Engineer: The target is the ferredoxin subunit of a bifunctional 3-phenylpropionate/cinnamic acid dioxygenase from Pseudonocardiaceae: MIRLCSVDDIPAGEGLRVLAPTPLAVFQVEGEVFVIDDACSHQAASLSDGYLEGCWVECPLHEAFFSLRTGEPSGPPAKKPVRTYPAMVSDGAVYAEITVDAGVAAVDQVAVA

The starting antibody Fv, with its heavy chain (HC) and light chain (LC) each numbered sequentially, is: VH: QVQLQESGPGLVKPSETLSLTCTVSGFSPNSYSVHWVRQAPGKGLEWLGVILRSASTYYNTPFTSRLTISVDTSKNQFSLKLSSVTAADTAVYYCARSFQSPFDHWGQGTLVTVSS VL: EIVLTQSPDFQSVTPKEKVTITCRASQSVVRVLHWYQQKPDQSPKLLIKHASTLDSGIPSRFSGSGSGTDFTLTINSLEAEDAATYYCQQGFSYPWTFGQGTKLEIK

Here is the predicted structure of the unmutated complex.
């Protein structure tokens, strides 16, 4: 688990961008915290800047919503889900399980052998 | 002042292509999504499709083979083309700007009649 | 596709009365539901956005409520100029859809 931010740093009604090590978006909805990739799946639009409606966030460029719980889009044109990360609050701070994709590079090195 | 205005021929023959232009002012064409909506006489509103700020398009299912929406940002113009029209395509056609999903500004609409 | 069903289709109303129009979605649209007023030979006009937020310049006698699948537009103390057709619209999932409309007439 990696510490991302203080709970008090999360803006009401939108997300907080945190680099860890890739850009992540952190949201709080009715006391529950959510952590997803910040990049909208189609272009480099920032989901932390998106309109927040319940547990859904709108991509600023596509007018498509993504579930904060599952990362699934509300429908086309977005077809790919956004990655979500298990998150918790401890001592007023948000923690998340961040899986680094270094395994893809490591697999490539082993496979070449 | 945000304005949208539809223009084009009011009469189109069956099997031909309906072609409309939406001229916009008061906002940049690449900063908002623009949608097309139509209303047959005495009927409700029907969503046709959108051109997103990214220039990607999405069309309502019945229109996917006949509808083309495009933008010319240098002219502040959006275009709609609907091919192979029939009497069922007779309607008032609107362009409308969306922001966070509601249509906050609409054109005045233009009636297109499909008749022999 | 998300179907929006309005009720009633038509209502004849007396000025100063309270009017309630409902919109039911075939599946959840969260709160991404908007209301429009359309007078004869005019373009639709946005009244309520995101279920309950009045658009700028809309009289306070209009209000909206609901979330998920069940939404309500209310006109408290109807004015003569409120005679129009009212539409709900969801912007949650493409294709975006409208309700069939509710026509209000003044008695």
């Amino acid at each position: 688990m990696i510490r991302l931010c203080s709970v008090d740093d999360i803006p009401a009604g939108e997300g907080l961008r945190v680099l860890a090590p890739t850009p992540l978006a952190v949201f709080q909805v009715e006391g529950e915290v959510f952590v997803i990739d910040d990049a909208c799946s189609h272009q480099a639009a920032s989901l932390s800047d998106g309109y927040l409606e319940g547990c859904w966030v709108e991509c600023p460029l596509h007018e498509a919503f993504f579930s904060l719980r599952t990362g699934e889009p509300s429908g086309p044109p977005a077809k790919k889900p956004v990655r979500t990360y298990p998150a918790m609050v401890s001592d007023g701070a948000v923690y998340a399980e961040i899986t680094v994709d270094a395994g893809v590079a490591a697999v490539d090195q082993v496979a070449v052998a | 002042q945000v304005q949208l205005q539809e223009s084009g021929p009011g009469l189109v023959k069956p099997s031909e292509t309906l072609s409309l232009t939406c001229t916009v002012s008061g906002f940049s064409p690449n900063s908002y999504s623009v949608h097309w909506v139509r209303q047959a006489p005495g009927k409700g509103l029907e969503w046709l499709g959108v051109i997103l700020r990214s220039a990607s398009t999405y069309y309502n299912t019945p229109f996917t083979s006949r509808l083309t929406i495009s933008v010319d940002t240098s002219k502040n113009q959006f275009s709609l083309k609907l091919s192979s029209v029939t009497a069922a395509d007779t309607a008032v056609y609107y362009c409308a700007r969306s922001f966070q999903s509601p249509f906050d500004h609409w054109g005045q609409g233009t009636l297109v009649t499909v008749s022999s | 596709e998300i179907v929006l069903t309005q009720s009633p289709d038509f209502q004849s109303v007396t000025p100063k009365e309270k009017v309630t129009i409902t919109c039911r979605a075939s599946q959840s649209v969260v709160r991404v539901l908007h209301w429009y007023q359309q007078k004869p030979d005019q373009s639709p006009k946005l009244l309520i956005k995101h279920a309950s937020t009045l658009d700028s310049g809309i009289p306070s006698r209009f209000s909206g409520s609901g979330s998920g699948t069940d939404f309500t537009l209310t006109i408290n103390s109807l004015e003569a100029e409120d005679a129009a057709t009212y539409y709900c619209q969801q912007g949650f999932s493409y294709p975006w859809t409208f309700g069939q409309g509710t026509k209000l007439e003044i008695k």

Analyst: Every gain, loss or tie described here, like every structure, is computed rather than measured.

Engineer: Which direction does binding move with HC S54D?

Analyst: Upward, by prediction, so this mutant becomes the reference. The CDR-H2 serine only grazes target Q43, L61 and H62, whereas aspartate rests against L61. Elsewhere, HC Y58 reaches target P77 and LC Y94 hydrogen-bonds to the backbone of target H62, though HC H35 loses its bond to target E63. The gain may come from a closer fit around these loops.

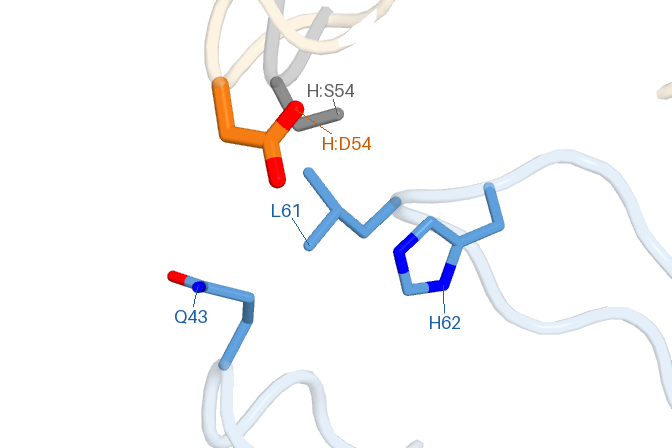
HC S54D beside target Q43, L61 and H62, with the old side chain in gray, the new one in orange and target residues in blue. Each close-up shows one of several predicted models, with close polar atoms joined by dashes; the description keeps to bonds found in a majority of the models.

Engineer: Is the LC W96R mutant predicted to bind the target more strongly?

Analyst: No, it appears comparable, and the reference stays. The CDR-L3 tryptophan lies against target E63, while arginine hydrogen-bonds to that residue's backbone. HC S33 and HC H35 also gain bonds to this glutamate. The new polar contacts may roughly repay the lost aromatic packing.

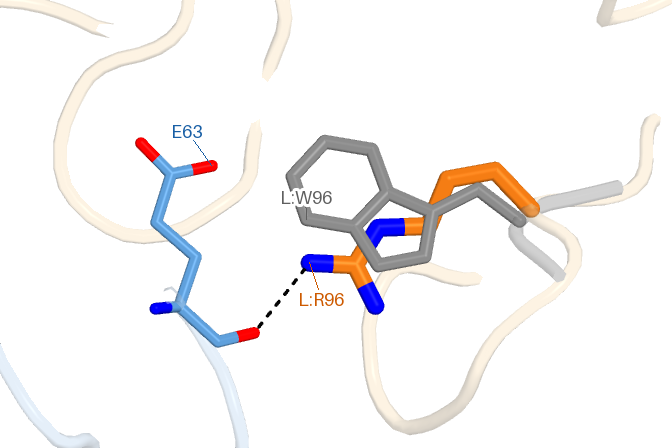
LC W96R beside target E63.

Engineer: Is LC V30S harmful or helpful to the complex?

Analyst: Harmful, in the prediction, so valine stays. In CDR-L1 it sits against target E53 and W56, which serine hardly reaches. LC H50 gains a hydrogen bond to target Y51, but the contacts that arrived with HC S54D disappear. A small polar side chain probably covers the target tryptophan poorly.

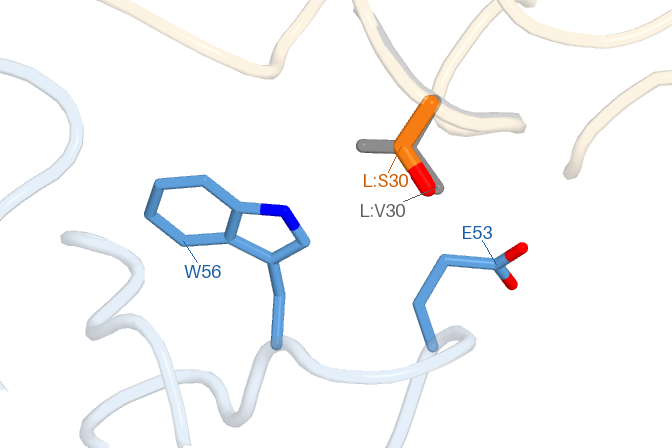
LC V30S with target E53 and W56.

Engineer: Can you tell me whether HC S33N + LC V30I improves or worsens binding?

Analyst: It improves predicted binding, and both mutations enter the reference. In CDR-H1, serine scarcely meets target L61 and E63. Asparagine hydrogen-bonds to the backbone of the first, and both bonds to and lies against the second. LC I30 keeps valine's contacts with target E53 and W56. HC H35 and LC Y94 also gain bonds to target E63, while HC R53 loses one to the backbone of target P60. Longer polar reach and extra hydrophobic surface could each help, but their shares cannot be separated.

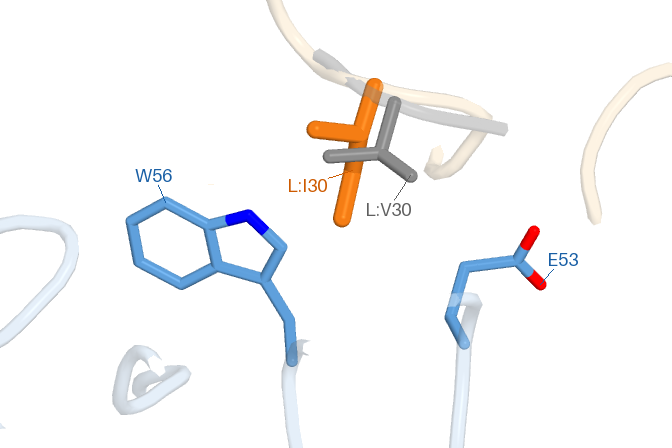
LC V30I with target E53 and W56.

Engineer: Evaluate how LC S93G affects this binder compared with the reference.

Analyst: It probably matches the reference, which is retained. The CDR-L3 serine hydrogen-bonds to the backbone of target S74, and glycine leaves only a faint contact. That bond seems to add little, perhaps because water can replace it.

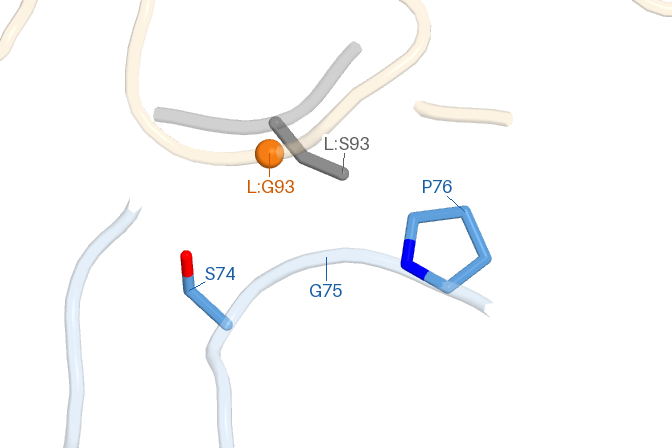
LC S93G near target S74, G75 and P76.

Engineer: Which way does binding move with LC I30F + LC V32I?

Analyst: Downward, as modelled, so neither is kept. LC F30 still meets target W56 but loses target E53. LC I32 keeps valine's contact with target F65 and adds target Y51 and E53. Around target E63, HC Q100 gains a backbone hydrogen bond, but HC H35 and LC Y94 lose their bonds and HC N33 its packing. Enlarging two CDR-L1 residues may shift how the antibody sits, though either could be responsible.

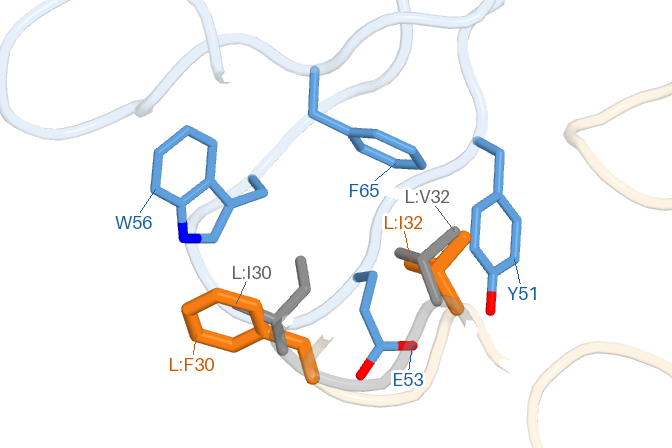
LC I30F + LC V32I among target Y51, E53, W56 and F65.

Engineer: Is LC F92M predicted to bind more strongly?

Analyst: No, it is predicted to bind more weakly, and phenylalanine stays. At this CDR-L3 position, both residues lie against target W56, F65 and S74 and bond to S74 through their backbone. Only the bond from LC S93 to target S74 disappears, and that looks dispensable from LC S93G. The contacts therefore explain little, but a flat ring plausibly fits the two target aromatics better than a flexible chain.

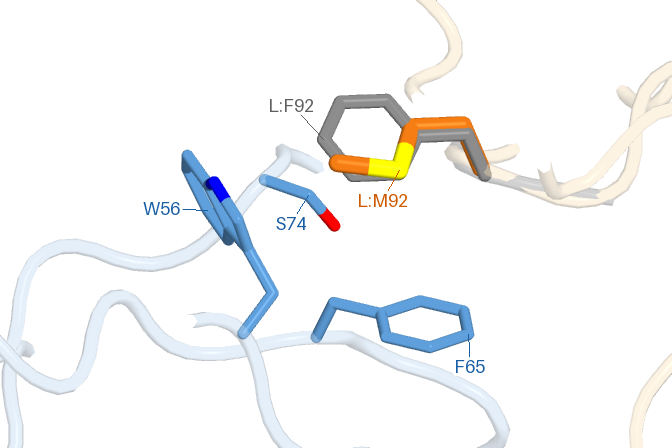
LC F92M with target W56, F65 and S74.

Engineer: Is LC Y94A + LC W96M harmful or helpful to the complex?

Analyst: Harmful, by the computed estimate, and the pair is dropped. LC Y94 covers target P76 and P77 and hydrogen-bonds to target E63 and the backbones of H62 and P76. Alanine merely brushes the prolines, and LC M96 has little of tryptophan's contact with target E63. A few new heavy-chain contacts do not compensate. Since LC position 96 tolerates arginine, losing the tyrosine is the likelier cause, but this mutant does not isolate it.

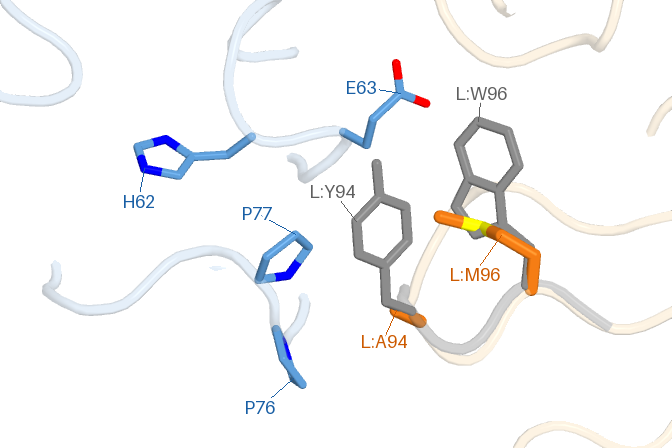
LC Y94A + LC W96M with target H62, E63, P76 and P77.

Engineer: Does HC R53K + LC R31Y improve or worsen binding?

Analyst: It worsens predicted binding greatly, so both arginines remain. In CDR-H2, lysine preserves the contact with target L61 and adds a hydrogen bond to the backbone of target P60. In CDR-L1, tyrosine still touches target E53 but cannot form arginine's salt bridge. LC I30 also loses target E53, and LC S93 its bond to target S74. The missing charge pair is a plausible cause, although neither mutation appears alone.

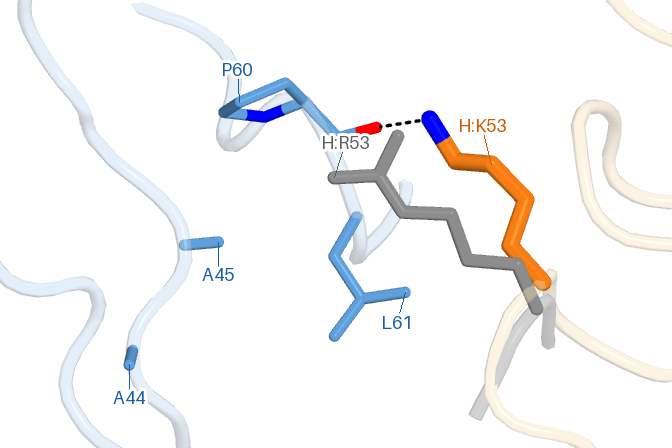
HC R53K near target A44, A45, P60 and L61.

Engineer: How does LC H50Y compare with the reference?

Analyst: It probably underperforms, so histidine stays. Both rings at this CDR-L2 position rest on target Y51, and tyrosine adds a hydrogen bond to target E58. Meanwhile, HC Q100 moves from target Y51 to P60. The larger ring may disturb the packing here by more than its extra bond is worth.

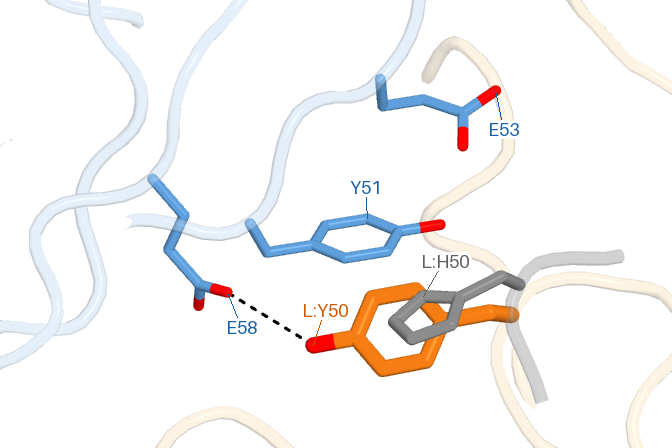
LC H50Y with target Y51, E53 and E58.

Engineer: Which direction does binding move with HC V50A?

Analyst: Nowhere; the prediction stays flat and the reference is unchanged. This CDR-H2 valine only skims target E63, and alanine has no consistent target contact. HC Y58 loses its packing against target P76, with no evident net cost. The valine seems to contribute little directly.

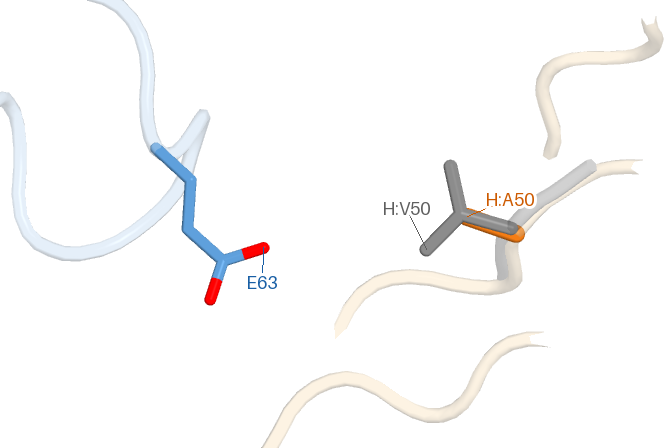
HC V50A near target E63.

Engineer: Is the LC I30N mutant expected to bind more strongly?

Analyst: No, weaker binding is expected, and isoleucine stays. Asparagine is similar in size but makes only glancing contact with target E53 and W56, where isoleucine sits closely. Target E63 also changes partners, gaining bonds from the CDR-H3 backbone and losing those from HC H35 and LC Y94. Together with the serine result, this suggests that LC position 30 needs hydrophobic surface.

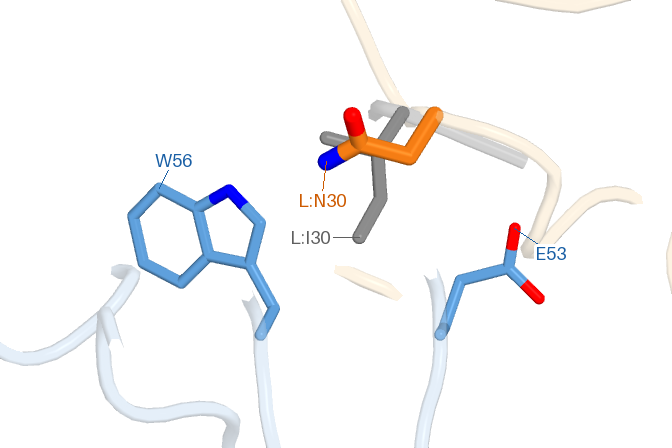
LC I30N with target E53 and W56.

Engineer: Is HC L52F harmful or helpful to the complex?

Analyst: Helpful, according to the prediction, and it joins the reference. The CDR-H2 leucine contacts target H62, while phenylalanine spans both H62 and P77. The backbones of HC Q100 and HC S101 now bond to target E63, as HC H35 and LC Y94 lose their bonds to it and HC N33 its packing. The same rearrangement accompanies LC I30N, so the gain more likely comes from the ring, which suits histidine and proline surfaces.

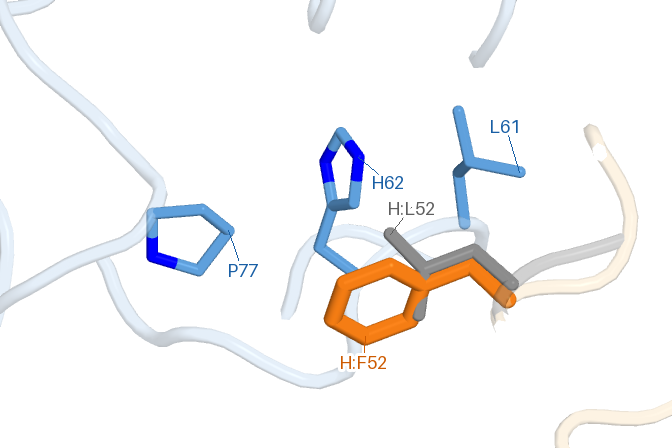
HC L52F with target L61, H62 and P77.

Engineer: Can you tell me whether HC Y58L improves or worsens binding?

Analyst: It worsens computed binding by a wide margin, so tyrosine remains in this CDR-H2 position. Leucine still touches target P76. However, the CDR-H3 backbone bonds to target E63 vanish, as does the bond from LC Y94 to target H62, while HC H35, R53 and D54 each gain one. Those trades do not clearly explain so large a drop. An aromatic face against proline may hold the interface in a way leucine cannot.

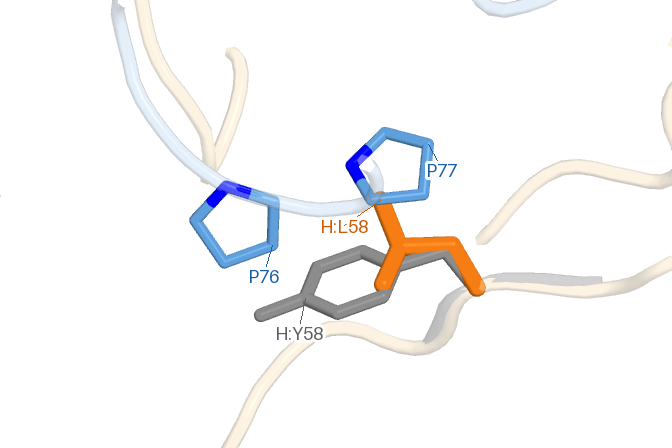
HC Y58L beside target P76 and P77.

Engineer: Evaluate LC I30K against the reference.

Analyst: It probably falls short and is not adopted. Lysine's long chain retains isoleucine's contacts with target E53 and W56, and HC Y58 picks up target P77. Yet LC R31 loses its salt bridge to target E53, and lysine forms no replacement. A second positive charge may unsettle the existing pair.

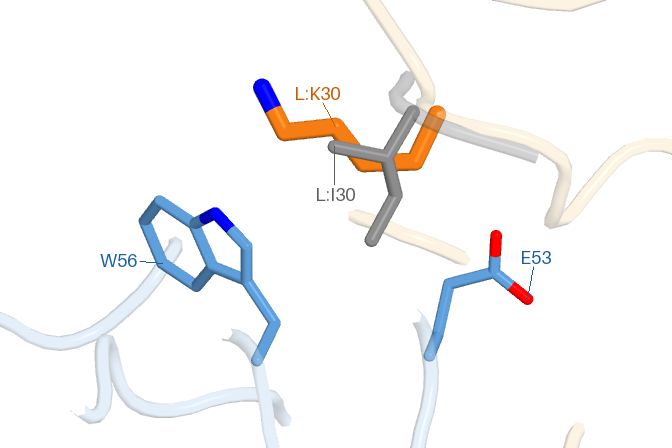
LC I30K with target E53 and W56.

Engineer: Where does binding go with LC H50L?

Analyst: Downward, in the model, so histidine is kept. Leucine also lies against target Y51 and nothing else changes, leaving the loss unexplained by contacts. With tyrosine also unfavorable, the site may prefer a compact polar ring.

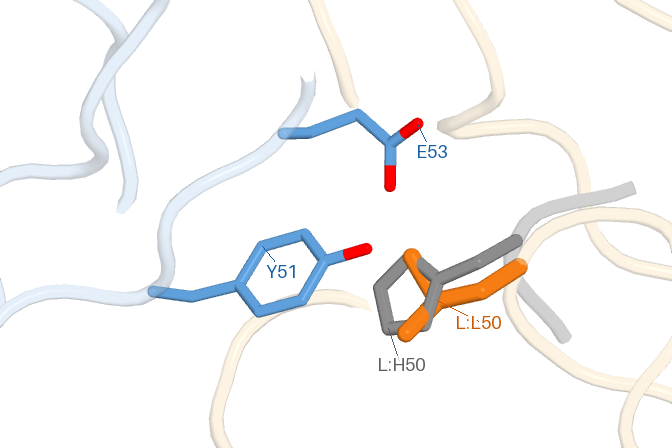
LC H50L near target Y51 and E53.

Engineer: Is HC Q100R + LC W96Y predicted to bind more strongly?

Analyst: No, the prediction is weaker, and the reference stands. In CDR-H3, arginine retains glutamine's contact with target Y51 and its backbone bond to target E63. LC Y96 largely gives up tryptophan's contact with that glutamate, and HC N33 and HC S101 lose their bonds to it. A looser hold on target E63 could explain the decline, with either mutation contributing.

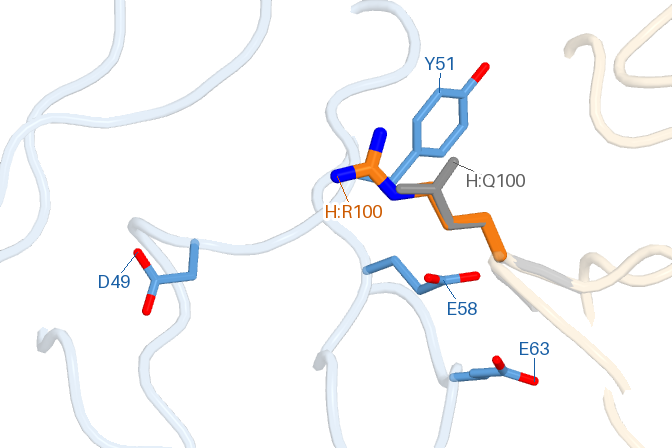
HC Q100R with target D49, Y51, E58 and E63.

Engineer: Is LC W96R harmful or helpful in the current reference?

Analyst: Neither; it is again predicted to be roughly neutral, and tryptophan stays. Arginine once more exchanges packing against target E63 for a hydrogen bond to its backbone. HC Y58 gains target P77, and LC S93 touches target S74 without bonding to it. The exchange seems to break even in both backgrounds.

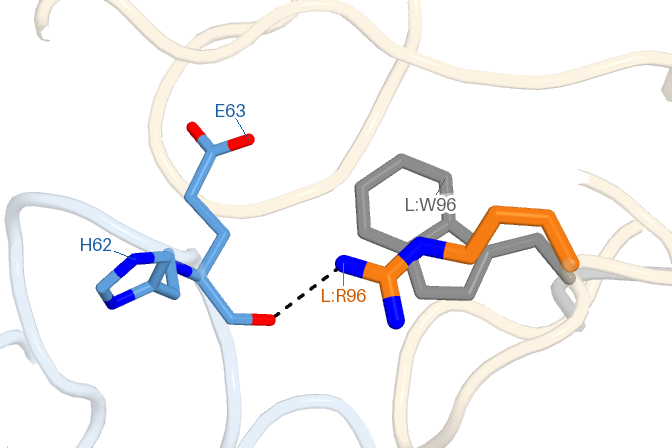
LC W96R with target H62 and E63.

Engineer: Which design is best overall?

Analyst: The one carrying HC S33N + HC L52F + HC S54D + LC V30I. It is predicted to bind far better than the start, with a confidently modelled interface. Its sequence is: VH: QVQLQESGPGLVKPSETLSLTCTVSGFSPNSYNVHWVRQAPGKGLEWLGVIFRDASTYYNTPFTSRLTISVDTSKNQFSLKLSSVTAADTAVYYCARSFQSPFDHWGQGTLVTVSS VL: EIVLTQSPDFQSVTPKEKVTITCRASQSVIRVLHWYQQKPDQSPKLLIKHASTLDSGIPSRFSGSGSGTDFTLTINSLEAEDAATYYCQQGFSYPWTFGQGTKLEIK

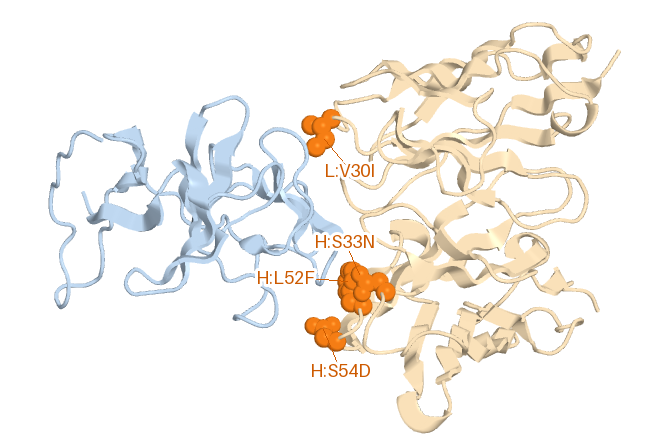
The whole final complex, with the target in pale blue, the binder in pale orange and side chains that differ from the start as orange spheres.

Engineer: What does this target want from a binder?

Analyst: The predictions favor aromatic rings around the loop prolines: HC F52 against target H62 and P77, HC Y58 against target P76, and probably LC Y94 across both prolines. Nearby, they favor aspartate over serine at HC position 54, which joins HC R53 against target L61. Target E63 is held by hydrogen-bond donors, namely HC N33, HC S98 and the backbones of HC Q100 and HC S101.

Over the strand residues W56 and F65 of the target, the preference is for aromatic LC F92 alongside branched hydrophobic residues, LC I30 and LC V32. LC R31 supplies a positive partner for target E53, and LC H50 a compact ring for target Y51.

The predictions argue against polar or charged residues at LC position 30, aliphatic replacements for HC Y58 or LC F92, tyrosine or leucine at LC position 50, and changes that break the salt bridge to target E53. HC V50A, LC S93G and LC W96R appear tolerated but bring no predicted gain.